# Side-chain changes in a minibinder against a TetR family regulator

A helical tryptophan with a leucine beside it marks the site on this target, a TetR family transcriptional regulator C-terminal domain-containing protein from Rubrobacteraceae. Nothing here was measured: every structure and every effect on binding is computed.

Target sequence: MPKVVDHEERQREIAGAVWRAVARRGIEAATMREIAEEAGFSTGVLSHYFEDKDALILHALHVSIERAAGRMDRRGRGATGLGALRSVLREGLPLDDERRGEMRVWIDFWGRATGSEALGREQGRWYALWRSVVRALLEECQRAGEVNPALAVEQEAAALVALVDGIGIQATFEPDRFPPEEQTSLIDGQLGRLVAW

Starting binder, 89 residues: MSESKKRVIKEAVKLLEKEGIEDLSEFEEIAEKYANGEISAEEFVEEFRRFLYEAGVPNYHLNGSMFGLAPAGKRDKVLEEYLKSLFSS

Backbone model:
């Protein structure tokens, strides 16, 4: 009998369970059994969708990034130039409970990825995509006359992506030193330097 | 059909060939809609991801919302670059 199972919804449920398990125990301590239990599935059902823990964790990472992009689209609608660039960069920062949870899981994923060539390649593809989006936004800022027309956009995109990650890492370990207002001030300060030419 | 959409479709076809997909009829329909402007780059990404998933291919974690963050005139270029990156590992 054909069952209409929403595999995308099932995978989002599993990704949510992975996020909760990682937040509670860390990515290395979260087992397939614990993730299945959190999601309300048997281990056999979970193994049907994902070959191993790396596949499941990678899928959860990609779903979380899709959620962040959806938030950016809703909040940044109508923004152009520097406003759009600022909005995109802010979605990578742990500015509220949801984003703080996402950043903690991303940090754990990065740690695991340094020991896995396959996971490292996938993370590198995500960084390349992020840099490409930021570069395209910078090019539009140049076209609009908002930033230095001689700006090396490939290098600046890489620098902005690195800055967002660095702020997010520090805010995770020193939340009192880097509250949301300080995080955004650091981004705004860097963007302000791009307009001074 | 714009040159940028031609390049996106070319990269998508290379991915399909790499994965050994033999029946391209549904993909060709999706690609034609994209080439004609009937669907956006974001919509093309989502349809292509679903096509790959139904074909049993790892979906390469395509994400239409992410491409929507790029300026409207640059989305095809960002998508082309991403598809190319799937072969650079």
């Amino acid at each position: 009998m054909p069952k209409v199972v929403d595999h995308e919804e099932r995978q989002r449920e599993i990704a949510g369970a992975v996020w909760r398990a990682v937040a509670r125990r860390g990515i290395e301590a979260a087992t397939m059994r614990e993730i299945a239990e959190e999601a309300g599935f048997s281990t056999g059902v979970l193994s049907h969708y994902f070959e191993d823990k790396d596949a499941l964790i990678l899928h959860a990472l990609h779903v979380s990034i899709e959620r962040a992009a959806g938030r950016m689209d809703r909040r940044g609608r109508g923004a152009t130039g520097l406003g759009a660039l600022r909005s995109v960069l802010r979605e990578g920062l742990p500015l509220d409970d949801e984003r703080r949870g996402e950043m903690r899981v991303w940090i754990d994923f990065w740690g695991r990825a340094t020991g896995s060539e396959a996971l490292g390649r996938e993370q590198g593809r995500w960084y390349a995509l992020w840099r490409s989006v930021v570069r395209a936004l910078l090019e539009e800022c140049q076209r609009a006359g908002e930033v230095n027309p001689a700006l090396a956009v490939e290098q600046e995109a890489a620098a902005l992506v690195a800055l967002v990650d660095g702020i997010g890492i520090q805010a995770t370990f020193e939340p009192d030193r880097f509250p949301p207002e300080e995080q955004t001030s650091l981004i705004d300060g860097q963007l302000g330097r791009l307009v001074a030419w | 059909m714009s040159e940028s959409k031609k390049r996106v479709i070319k990269e998508a076809v290379k991915l399909l060939e790499k994965e050994g997909i033999e029946d391209l009829s549904e993909f060709e329909e999706i690609a034609e809609k994209y080439a004609n402007g009937e669907i956006s780059a974001e919509e093309f990404v989502e349809e292509f991801r679903r096509f790959l998933y139904e074909a049993g291919v790892p979906n390469y974690h395509l994400n239409g919302s992410m491409f929507g963050l790029a300026p409207a005139g640059k989305r095809d270029k960002v998508l082309e670059e991403y598809l190319k990156s799937l072969f650079s590992s």

Each candidate is made from, and compared with, the best design so far, called the baseline. All changes are in the binder.

## P71→W and S85→Q

Binding is evaluated for P71→W with S85→Q, which is predicted to hurt it badly. Loop residue P71 rests on target A136, L137 and E140, while S85 only grazes target R125. The candidate has no reliable pose. Tryptophan may overfill the proline's place, but the changes are not separated.

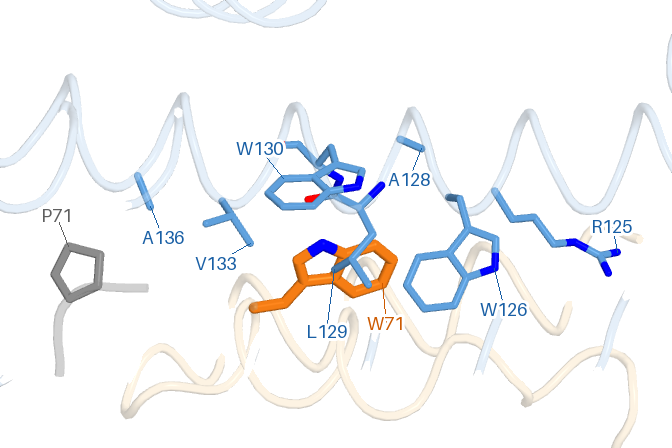
P71→W overlaid on the baseline pose near target L129, W130, V133 and A136, with the old side chain gray, the new one orange and target residues blue. Here and below, any dashes link polar atoms that lie close in one sampled model; the text goes by what most predictions agree on, which may be fewer bonds.

## S65→A and A70→W

S65→A with A70→W on the target: probable large impairment. In the baseline, S65 lies against target A69, and binder A70 just reaches target V133 and A136. No dependable pose emerges, perhaps because an indole ring cannot fit where a methyl group sat.

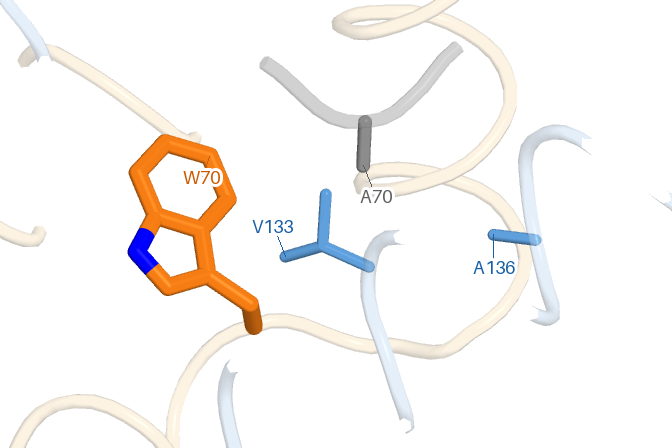
A70→W overlaid on the baseline pose beside target V133 and A136.

## L69→Y and Y82→F

With L69→Y and Y82→F applied, binding is expected to be much reduced. Binder L69, on helix 4, meets target A69 and M72, and Y82, on helix 5, covers target L129. Both positions face nonpolar side chains, but the candidate's placement is too uncertain to show which change is responsible.

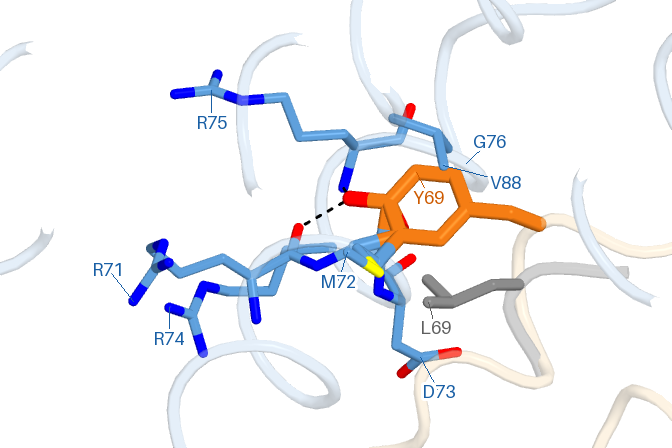
L69→Y near target M72, R75 and V88.

## R50→H and L69→W

The binder is altered by R50→H and L69→W, and its predicted grip is greatly loosened. Histidine is poorly suited to keep R50's salt bridge with target E8, and tryptophan may crowd target A69 and M72. Without a trustworthy pose, both explanations remain guesses.

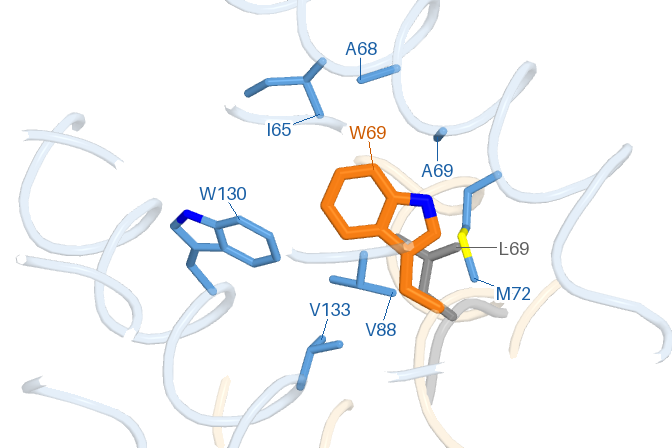
L69→W among target A69, M72, V88 and W130.

## Y82→K

Owing to Y82→K, the modelled complex weakens sharply, and no convincing pose remains. This change stands alone. It replaces the ring covering target L129 with a flexible, charged chain, which suggests that this patch needs a hydrophobic partner.

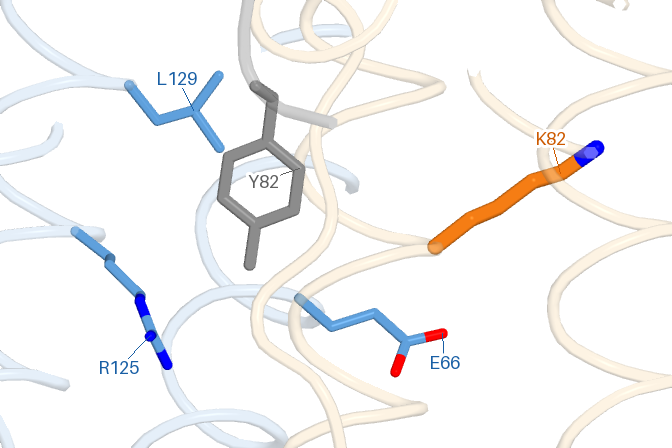
Y82→K overlaid on the baseline pose near target E66, R125 and L129.

## S85→R and S89→A

If the binder is given S85→R and S89→A, it is predicted to bind worse. R85 reaches target A128 but brings its positive charge near target R131. A89 gives up the serine's contact with target R121, and binder H61 leaves target H62. Repulsion and lost packing may both contribute.

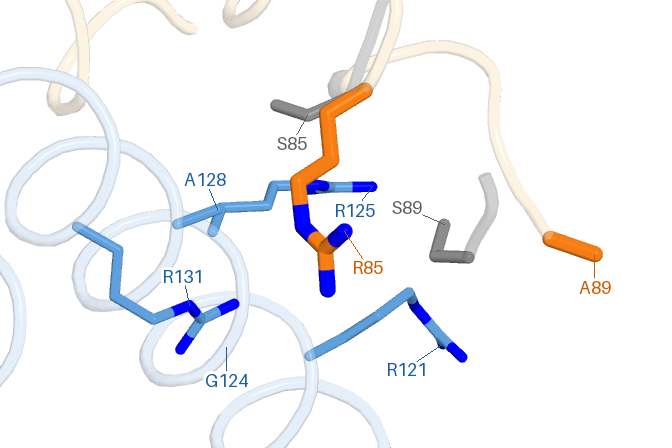
S85→R and S89→A beside target R121, R125, A128 and R131.

## P71→L and K74→E

Binding is evaluated for P71→L with K74→E, which is expected to hurt it severely. Leucine removes the proline's constraint on the loop. Glutamate could pair with target R143, but it would face target E139, the lysine's salt-bridge partner. The binder finds no credible pose.

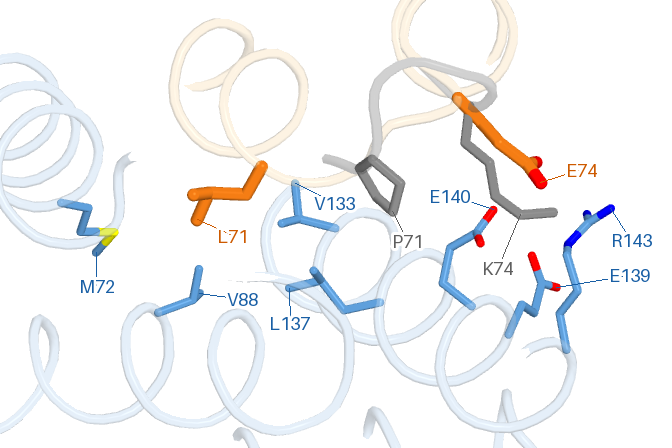
P71→L and K74→E overlaid on the baseline pose near target L137, E139, E140 and R143.

## P71→T and L86→F

P71→T with L86→F on the target: probable large impairment. Baseline L86 lies against target R125, with a backbone hydrogen bond as well, and the candidate has no settled pose. Large, aliphatic and polar replacements for P71 have all fared poorly. That hints at a need for proline, although each came with another change.

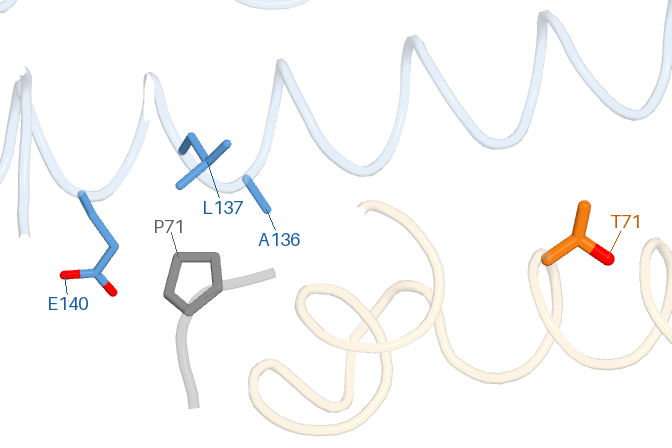
P71→T overlaid on the baseline pose beside target A136, L137 and E140.

## R50→I and F67→L

With R50→I and F67→L applied, binding is expected to be enhanced. Both R50 and R49 lose their salt bridges to target E8, and L67 only brushes target L129, where the phenylalanine packed. Meanwhile binder S65 gains target E66, binder A70 gains target V133, and N63 moves from target E66 to H62. The smaller leucine may let helix 4 settle differently, but the contacts do not clearly explain the gain. Both changes enter the baseline.

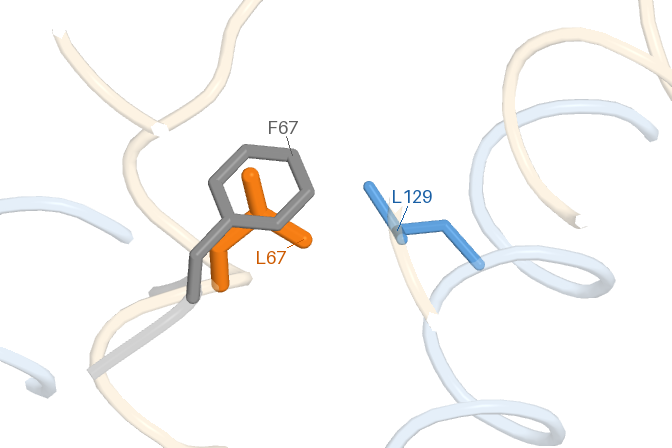
F67→L beside target L129.

## I50→R and G73→D

The binder is altered by I50→R and G73→D, and its predicted grip is tightened. Where glycine made no lasting contact, D73 forms a salt bridge with target R143. The restored R50 barely reaches target E8, but R49 pairs with it again, and binder E46 pairs with target R12. Better charge matching at either site could account for the result. Both changes are carried forward.

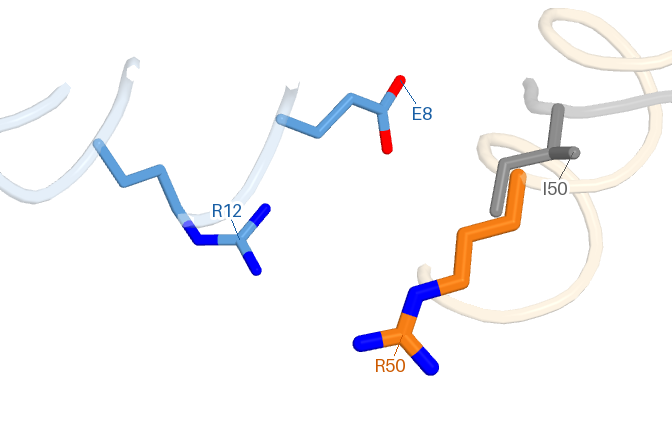
I50→R near target E8 and R12.

## R49→I and Y53→I

Owing to R49→I and Y53→I, the modelled complex weakens greatly. R49's salt bridge to target E8 and Y53's packing on target V4 and E8 both vanish, as does E46's pairing with target R12. The shorter, branched isoleucines apparently leave helix 3 out of reach of the target's N-terminal segment.

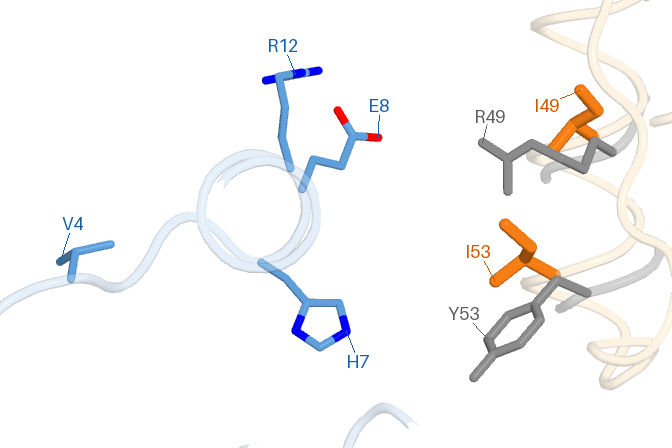
R49→I and Y53→I near target V4, H7, E8 and R12.

## V78→Q

If the binder is given V78→Q, it is predicted to bind far worse. Valine packs against target S132, whereas glutamine hydrogen-bonds to that residue's backbone. Elsewhere, N63 loses its hydrogen bond to target E66, and binder E46 trades its salt bridge with target R12 for a position near the like-charged E66. The longer polar chain seems to unsettle the wider interface.

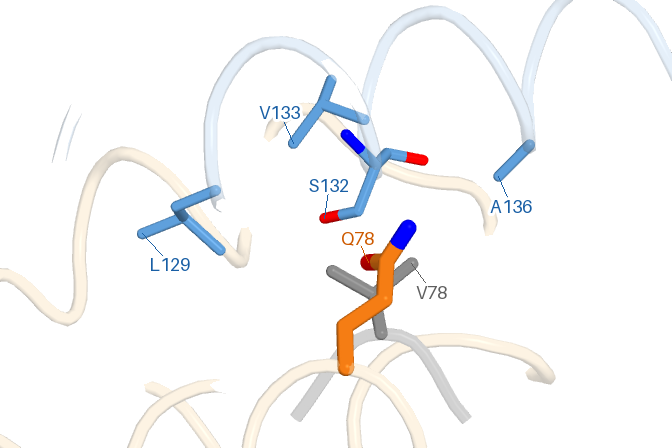
V78→Q beside target L129, S132, V133 and A136.

## L69→F

Binding is evaluated for L69→F, which is predicted neither to help nor to hurt appreciably. The ring keeps the leucine's contacts with target A69, M72 and V88, and adds A68, W130 and a backbone hydrogen bond to target R77. However, binder R75 now approaches that same arginine, possibly offsetting the gain. The baseline keeps leucine.

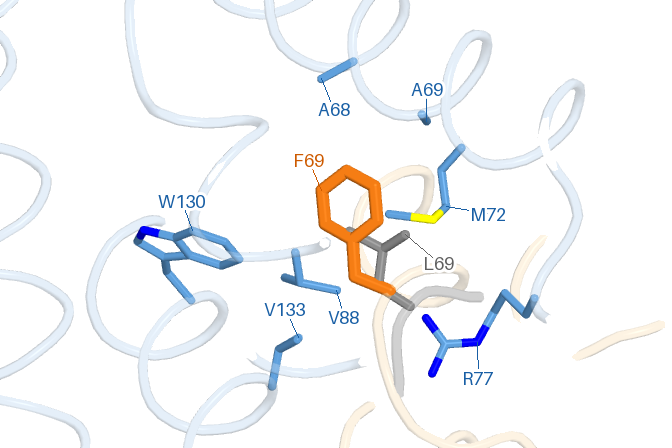
L69→F among target A68, A69, M72, R77, V88 and W130.

## N63→F and L69→Y

N63→F with L69→Y on the target: probable impairment. F63 lies against target H62, I65 and W126 but cannot make the asparagine's hydrogen bond to target E66. Y69 keeps the leucine's partners and adds target A68, while E46 loses target R12. The missing polar bonds or a hydroxyl in nonpolar surroundings could be the cost.

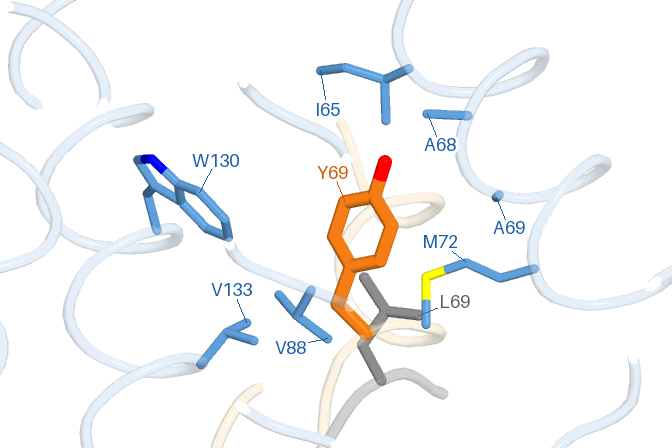
L69→Y among target A68, A69, M72 and V88.

## E46→K and R50→Q

With E46→K and R50→Q applied, binding is expected to be maintained. K46 forfeits the salt bridge to target R12, and Q50 exchanges a marginal contact with target E8 for packing on target V4. The bridge to R12 therefore looks dispensable, unless the new packing compensates. Neither change is kept.

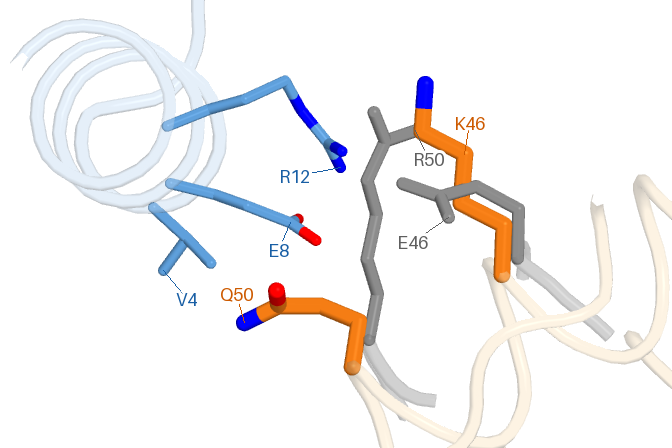
E46→K and R50→Q near target V4, E8 and R12.

## Y53→K

The binder is altered by Y53→K, and its predicted grip stays about as it was. Tyrosine packs on target V4 and E8, whereas lysine only skims H7, E8 and Q11. N63 gains target H62, and E46 loses target R12. The ring appears inessential, so the earlier double-isoleucine result may owe more to R49→I or to isoleucine's shape. The baseline is unchanged.

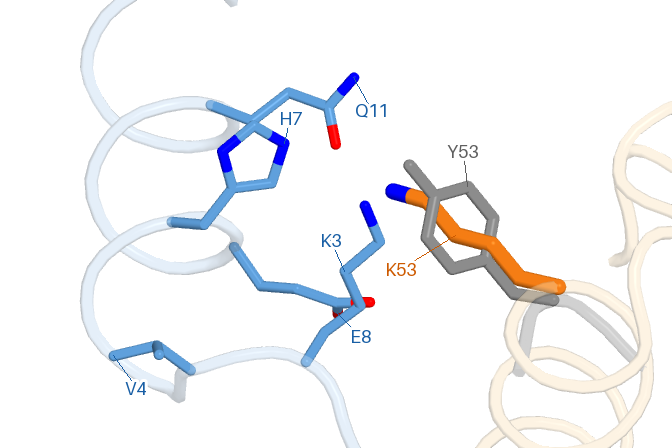
Y53→K near target V4, H7, E8 and Q11.

## H61→M

Owing to H61→M, the modelled complex strengthens. The histidine in this loop touches target L58 and E122. Methionine lies against target L61, W106, E122, R125 and W126, and its flexible, nonpolar chain plausibly suits this tryptophan-lined pocket better. The pose shifts: binder R49 turns from target E8 to H62, Y53 hydrogen-bonds to the backbone of target Y49, and E46 leaves target R12 to sit near E66. The change is kept.

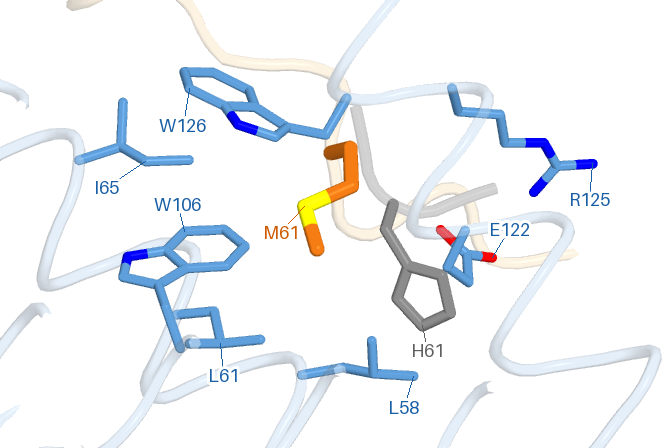
H61→M, with the old binder overlaid on the new pose, among target L61, W106, E122, R125 and W126.

## The resulting design

The best design overall carries H61→M, F67→L and G73→D. It is predicted to bind far better than the starting binder, with a confidently modelled interface.

Final sequence: MSESKKRVIKEAVKLLEKEGIEDLSEFEEIAEKYANGEISAEEFVEEFRRFLYEAGVPNYMLNGSMLGLAPADKRDKVLEEYLKSLFSS

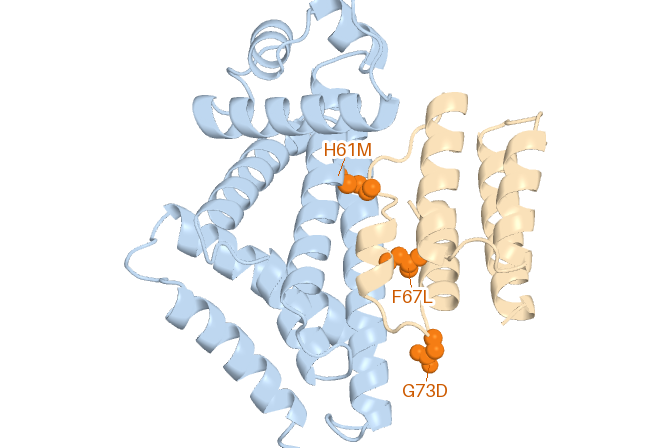
The final complex, with the target pale blue, the binder pale orange and side chains that differ from the start as orange spheres.

## What the target favors

The predictions favor a hydrophobic center. Binder M61 sits by target W106 and W126, binder M66 covers target I65, W126, L129, W130 and V133, and binder L69 meets target A69, M72 and V88. Phenylalanine is tolerated at 69, while candidates with tyrosine or tryptophan there fare worse, always alongside another change. Helix 5 is best served by compact V78 against target S132 and aromatic Y82 over target L129. P71 appears worth keeping against target A136, L137 and E140.

Polar contacts surround this center in the final model. Binder N63, E46 and the loop backbone hydrogen-bond to target H62, while binder R50 pairs with target E8 and E81 with target R135. L67 and D73 arrive in favorable pairs of changes, but neither is tested alone, and D73's salt bridge is not evident in the final pose. Positions 46, 50 and 53 allow some variation.

The predictions argue most directly against glutamine at 78 and lysine at 82. Less certainly, they disfavor bulk at 70, phenylalanine at 63, arginine at 85 near target R131, and isoleucines at both 49 and 53.